Researcher: The target is a DUF4864 domain-containing protein, with this sequence: MCLVYLVRTLLFLVPAWTSNVGLAQLADLAPRPELSPEQVVEYQVTAFQHNDEPQSDAGIERAFRFASPSNREMTGPLAHFVQIVKSPLYSPMLNNRSSSIVGAQVRDDQAKITVKVVAADGRRVIYVFALSKQTEGEFNNCWMTDAVAPLEVKDDNSDQGMTI

The starting minibinder is: MSKFASLFAYYDDDDDDGIDGEEIKEILKNAEKMEEKFDEYYEKYIEYLEEKGVPVDEEKMEKFFENNLKLLRSVIEDLKAA

Predicted complex (target, then binder):
């Protein structure tokens, strides 16, 4: 048996091993210092896009991992955050058709990331994510989301009990 | 103000591929409308939570909406400076 066959055998094992590493990648959906503020926003919007995979509201839980300690004081615990995101102002992000980052401002430890979202019903909404890089504690040096504000809600023709 | 103060100038490096000046003006107009009606949106949001039977912690929700208003105002100022 020559070294060429050993290398080929290892390549076949590597694809199977990378399938198992896919589970480890789900564990990497958490704040880390190497994530840029843009990546943190992309993870959250992607989590909202796949909100019910593998189970109901799993996407909201994944996104909540990136909520800063100060954000969690206002929006937590998770059960409360779920209701905030399901409200009319934020629910356009859930199971969205598409999203794209259309603006980014990063200065020191502060960032604003502008995202255009096409909701499941076709409405277009523009959100700004405000992030800060944490300077102490469990999330030191991690970019985390402090607030999300809608800038534009289109196709809202009624104010009868709807929250924009 | 640096180029980083503009939320859209970073990605609109020419008129062909990005959000153009007319779109930025429309976004600014809509953001100013949201600021003007912010108290109305806050009240409607609280009504939504009450209709769903969600307990509302008024102090937390006031802070939540104050932070949203501050962010909205900051974005409006950045758009005006662009």
């Amino acid at each position: 048996m020559c070294l060429v066959y050993l290398v080929r055998t290892l390549l076949f094992l590597v694809p199977a091993w990378t399938s198992n590493v896919g589970l480890a990648q789900l564990a990497d959906l958490a704040p880390r210092p190497e994530l840029s503020p843009e990546q943190v926003v992309e993870y959250q919007v992607t989590a909202f896009q796949h909100n019910d995979e593998p189970q109901s509201d799993a996407g909201i839980e994944r996104a909540f991992r990136f909520a800063s300690p100060s954000n969690r004081e206002m929006t937590g615990p998770l059960a409360h955050f779920v209701q905030i995101v399901k409200s009319p102002l934020y629910s356009p992000m859930l199971n969205n058709r598409s999203s794209s980052i259309v603006g980014a401002q990063v200065r020191d430890d502060q960032a604003k990331i502008t995202v255009k979202v096409v909701a499941a019903d076709g409405r277009r909404v523009i959100y700004v994510f405000a992030l800060s890089k944490q300077t102490e504690g469990e999330f030191n040096n991690c970019w985390m989301t402090d607030a999300v504000a809608p800038l534009e809600v289109k196709d809202d023709n009624s104010d009868q009990g709807m929250t924009i | 103000m640096s180029k980083f103060a503009s939320l859209f100038a970073y990605y609109d490096d020419d008129d062909d591929d990005g959000i153009d000046g007319e779109e930025i003006k429309e976004i600014l107009k809509n953001a100013e409308k949201m600021e003007e009606k912010f108290d109305e949106y806050y009240e409607k949001y609280i009504e939504y939570l009450e209709e769903k039977g969600v307990p509302v912690d008024e102090e937390k929700m006031e802070k939540f909406f104050e932070n949203n208003l501050k962010l909205l105002r900051s974005v409006i100022e950045d758009l005006k400076a662009a």

Modeller: All structures and binding outcomes here are computed, with no measurements behind them.

Researcher: Would G21→R with K52→Q hurt how this binder sticks to the target?

Modeller: No, no real effect is predicted. Neither helix 1 position has a steady partner beforehand, and afterwards only Q52 grazes the target, at Q83. The starting design remains the reference, which each variant builds on and is compared with.

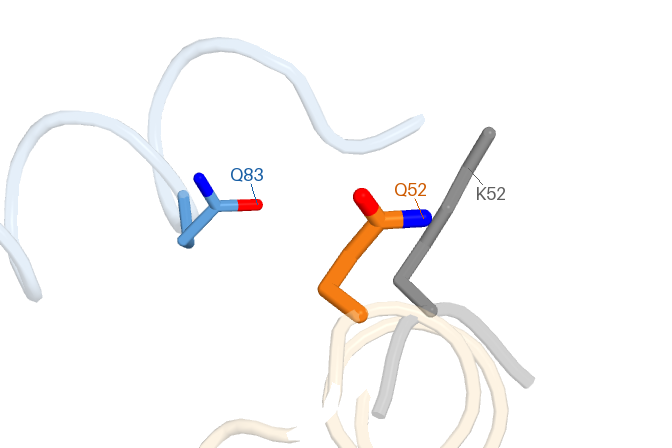
K52→Q near target Q83, with the old side chain gray, the new one orange and target residues blue. The close-ups each come from a single predicted structure, whose polar contacts are dashed; a bond that most other predictions lack is treated as absent in the text.

Researcher: Does Y48→I with L71→M damage the interface?

Modeller: Yes, predicted binding suffers, so both are dropped. Binder Y48 hydrogen-bonds to the target's K86 backbone and rests against S87 and P88; isoleucine loses all of that. In helix 2, methionine keeps leucine's contacts with target V128, A130, A147 and A149, but loses K112 and V148. Either edit could be responsible.

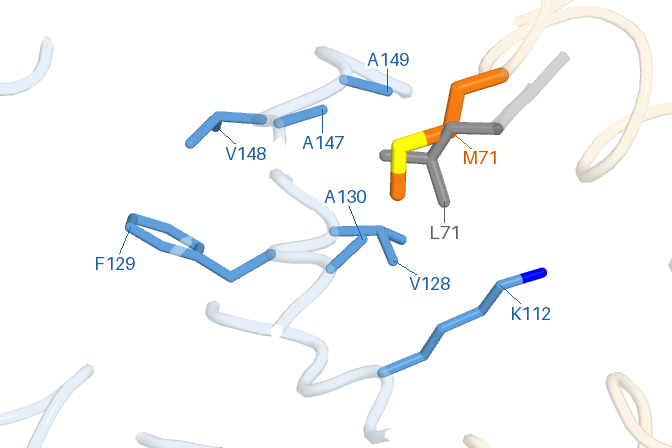
L71→M among target K112, V128, A130 and A147 to A149.

Researcher: Would swapping the reference for the Y48→F variant improve our hit?

Modeller: No, it is predicted to be a lateral change, and the reference stays. Phenylalanine lacks the hydroxyl that bonds to the target backbone, but its ring lies against target K86, S87 and P88. That hydrogen bond appears dispensable.

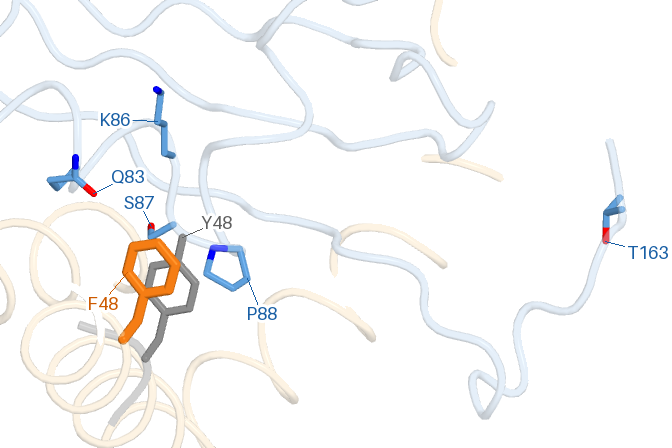
Y48→F beside target K86, S87 and P88.

Researcher: How does L72→T affect the thermodynamic favourability of binding?

Modeller: It is predicted to be unaffected, so leucine stays. Leucine only brushes target L151, and threonine only brushes target A149, so there is probably little packing to lose.

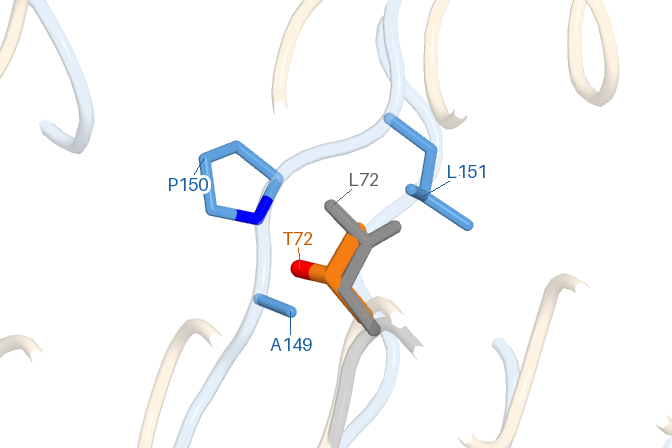
L72→T near target A149, P150 and L151.

Researcher: Would F8→I with Y48→D hurt binding?

Modeller: No, little change is expected, and neither is kept. In the binder's opening loop, isoleucine meets target T114 as phenylalanine does. Aspartate gives up the contacts of binder Y48. That tolerance points toward L71→M as the cause of the earlier setback, without proving it.

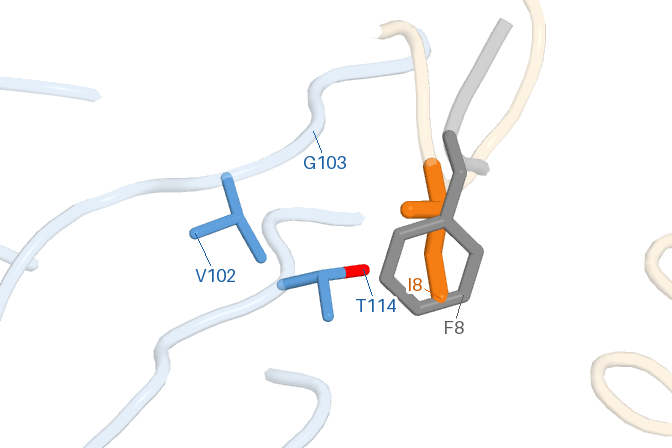
F8→I beside target V102, G103 and T114.

Researcher: Can you tell me whether A5→S with N68→H damages the interface?

Modeller: Predicted binding holds, and the reference is unchanged. Either residue at position 5 just skims target Q105. Histidine preserves asparagine's hydrogen bond to target Y90 and adds contact with A149 and P150, to no evident benefit.

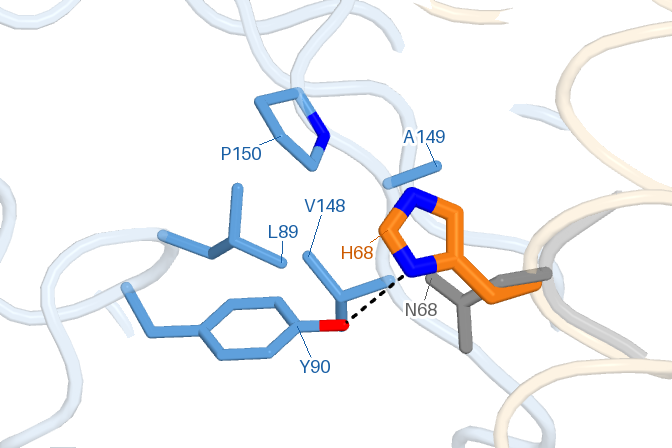
N68→H beside target Y90, A149 and P150.

Researcher: Would the variant with I19→V and K44→L improve on the reference?

Modeller: No, it is modelled as a sideways step and is set aside. The shorter valine loosens the loop's contact with target V102, while leucine loses lysine's faint contact with target T163.

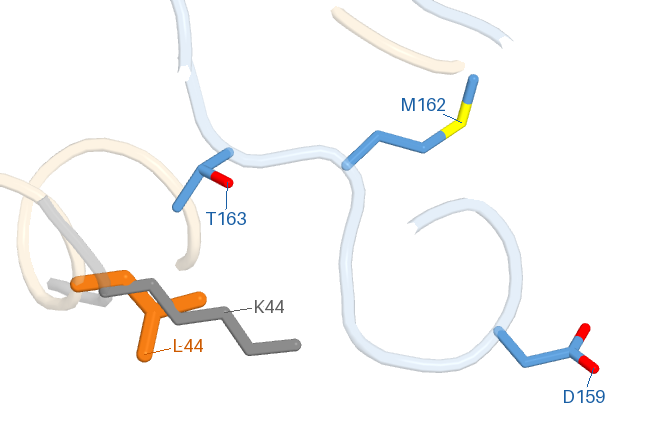
K44→L near target D159, M162 and T163.

Researcher: What does M61→T do to the favourability of binding?

Modeller: It goes up in the prediction, making this the new reference. The helix 2 methionine only grazes target M74, H80 and I84, and threonine has no steady partner. Binder N67 gains a hydrogen bond to the target's D146 backbone. A smaller side chain may let the helix settle differently, but the local contacts don't explain the gain.

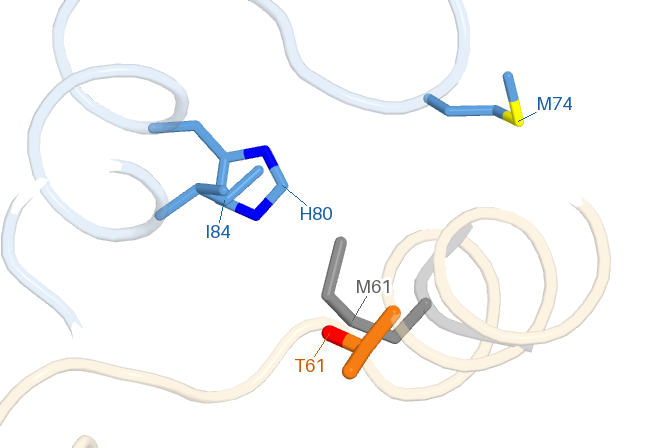
M61→T near target M74, H80 and I84.

Researcher: Would L7→A with N30→F weaken the binder's hold?

Modeller: No, no real effect is predicted, and neither is adopted. In this reference, binder L7 makes a backbone hydrogen bond with target A104 and leans on Q105; alanine only skims that strand. Phenylalanine stays against target E152 but cannot make asparagine's side-chain hydrogen bond to it.

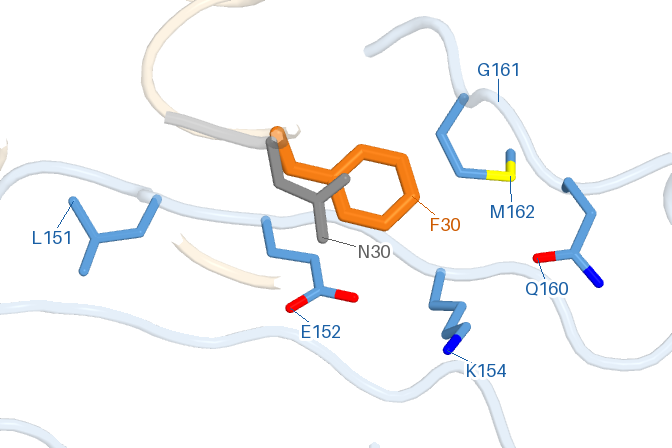
N30→F beside target L151, E152 and K154.

Researcher: Is the interface damaged by Y41→R with F64→L?

Modeller: No, binding is expected to hold, and the reference stands. Tyrosine contacts target L89 and T163, whereas arginine hardly reaches L89. Leucine keeps phenylalanine's contact with target I84 but loses T75 and Y90. Binder N67 also loses its new hydrogen bond. The contacts don't explain why these losses are tolerated.

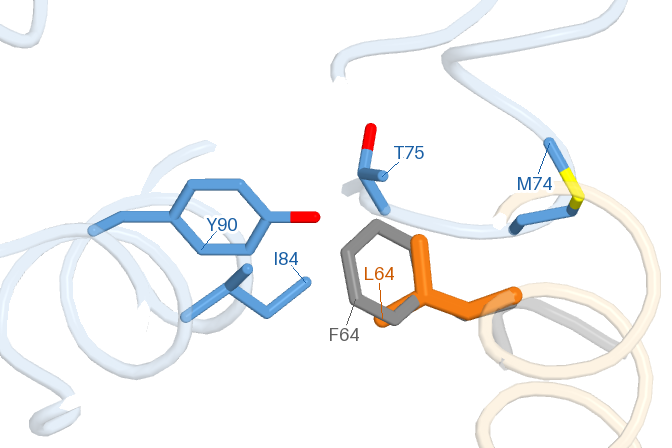
F64→L among target M74, T75, I84 and Y90.

Researcher: Would switching to A9→P with Y48→F improve our hit?

Modeller: Yes, it is a predicted improvement, and both enter the reference. Proline, like alanine, lightly touches target V102 and G103. Phenylalanine again keeps the packing against target K86, S87 and P88 without the hydrogen bond. Since Y48→F alone is neutral on the starting design, proline may help by stiffening the loop, though it is never tried alone.

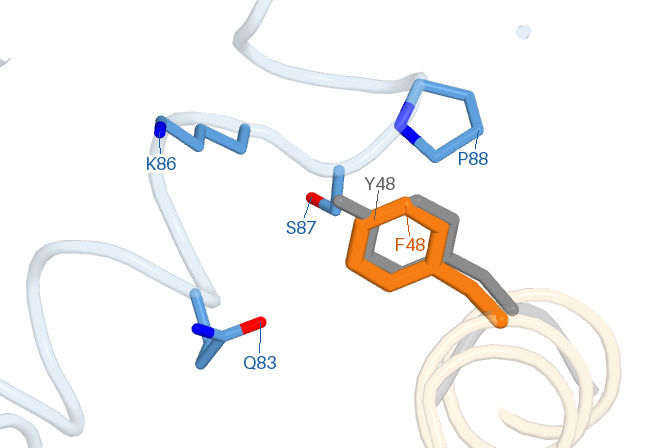
Y48→F beside target Q83, K86, S87 and P88.

Researcher: How is the favourability of binding affected by D16→P with I19→F?

Modeller: It is computed to rise, and both are carried forward. Isoleucine contacts target V102, while phenylalanine spans V102, K116 and I126. The larger ring plausibly covers more of these strands, including the lysine's nonpolar stem. Position 16 has no steady contact either way, but proline could shape the loop, so the credit can't be divided. Binder S2 also gains a hydrogen bond to target E38, and binder F4 settles against target I101 and V102.

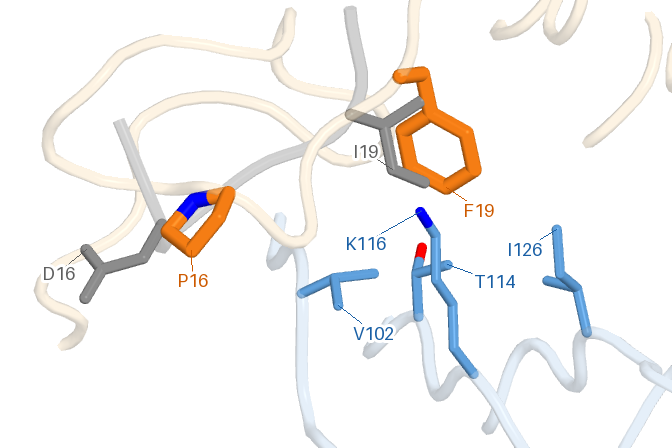
I19→F and D16→P with target V102, T114, K116 and I126.

Researcher: Would L71→V hurt how the binder sticks?

Modeller: Yes, it's predicted to hurt, so leucine stays. Leucine nestles against target A130, A147, V148 and A149, while valine reaches only A130 and A149. Valine is shorter and less suited to a helix, so it probably fills this nonpolar patch poorly. The earlier methionine variant hints that shape matters as well as length.

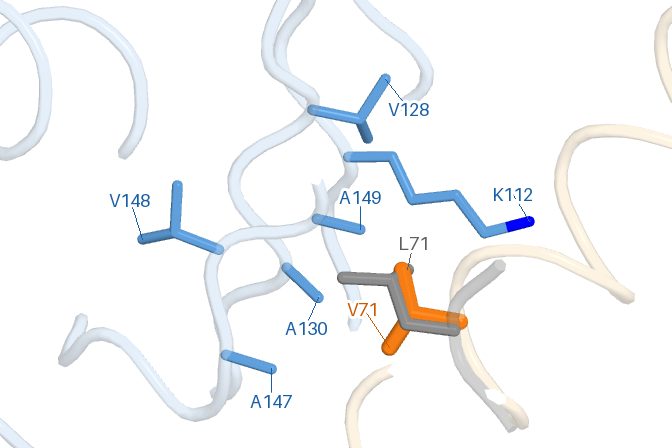
L71→V among target A130, A147, V148 and A149.

Researcher: Can you tell me whether L7→H with D17→E damages the interface?

Modeller: Yes, modelled binding suffers, and both are discarded. Binder L7 now sits against target A104, K112, I113 and V128, with its backbone bonded to T114. Histidine merely brushes target Q105. Position 17 trades a backbone hydrogen bond to target K116 for contact with V102, and binder S2 and F4 lose their recent gains. A polar ring may suit leucine's largely nonpolar site badly, though either edit could contribute.

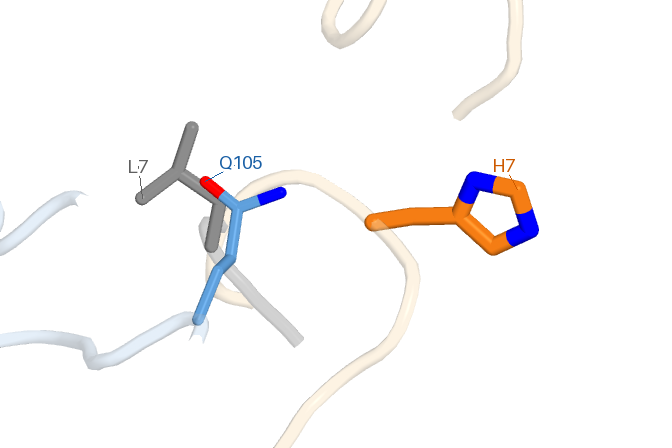
L7→H near target Q105, with the old binder laid onto the new pose.

Researcher: Would the Y45→L variant be a better hit than the reference?

Modeller: No, the two are predicted to be about level, so tyrosine stays. It lies against target I84 and S87, whereas leucine scarcely reaches S87. Binder L49, K52 and V54 pick up target I84, Q83 and H80 respectively, which may compensate.

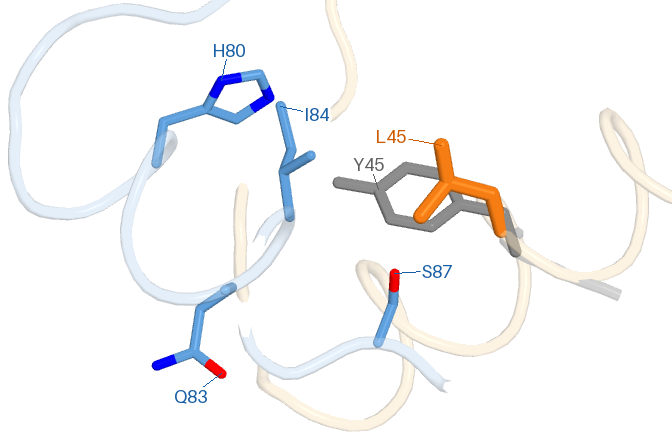
Y45→L near target H80, Q83, I84 and S87.

Researcher: How does F8→Y affect the thermodynamics of binding?

Modeller: Binding is predicted to become less favourable, and the edit is dropped. Phenylalanine rests on target T114 and L151, but tyrosine lies against E38, I101, G103 and A104. Binder S2 loses its bond to target E38, and binder F4 loses target I101 and A104. The added hydroxyl may favour another loop arrangement that displaces these neighbours.

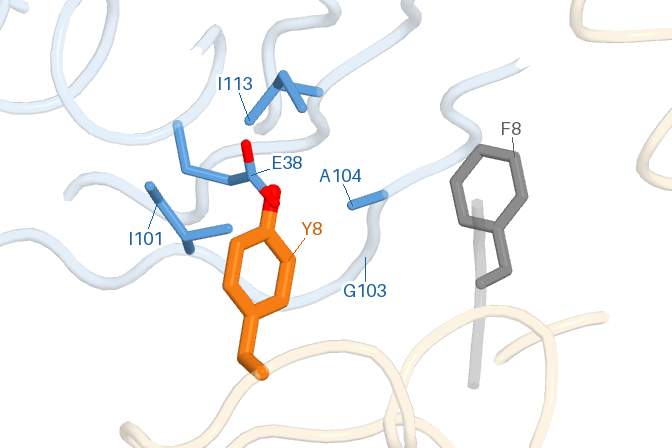
F8→Y near target E38, I101, G103 and A104, with the old binder laid onto the new pose.

Researcher: Which design is best overall?

Modeller: The one carrying A9→P, D16→P, I19→F, Y48→F and M61→T, which is predicted to bind far better than the start, with a confidently modelled interface. Its sequence is: MSKFASLFPYYDDDDPDGFDGEEIKEILKNAEKMEEKFDEYYEKYIEFLEEKGVPVDEEKTEKFFENNLKLLRSVIEDLKAA

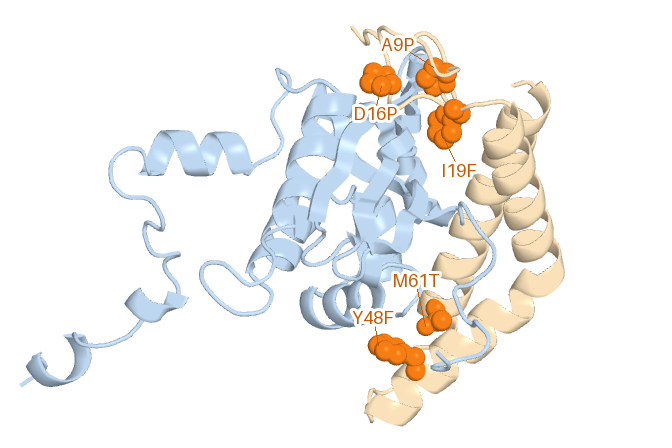
The whole final complex, with the target pale blue, the binder pale orange and side chains that differ from the start as orange spheres.

Researcher: What does this target want from a binder?

Modeller: The predictions favour well-fitted nonpolar side chains across its strands. The clearest case is binder L71, against target A130 and A147 to A149. In the binder's opening loop they favour L7, F8 and F19, alongside prolines at 9 and 16, though most of that evidence comes from paired edits. They also prefer threonine to methionine at binder position 61.

Binder N68 bonds to target Y90, and binder S74 and D78 to target K112, but no variant tests removing those bonds. Binder positions 30, 41, 45, 48 and 64 appear more forgiving. The predictions argue against valine at 71 and tyrosine at 8 and, less certainly, against methionine at 71 or histidine at 7 once the loop lies along the strands.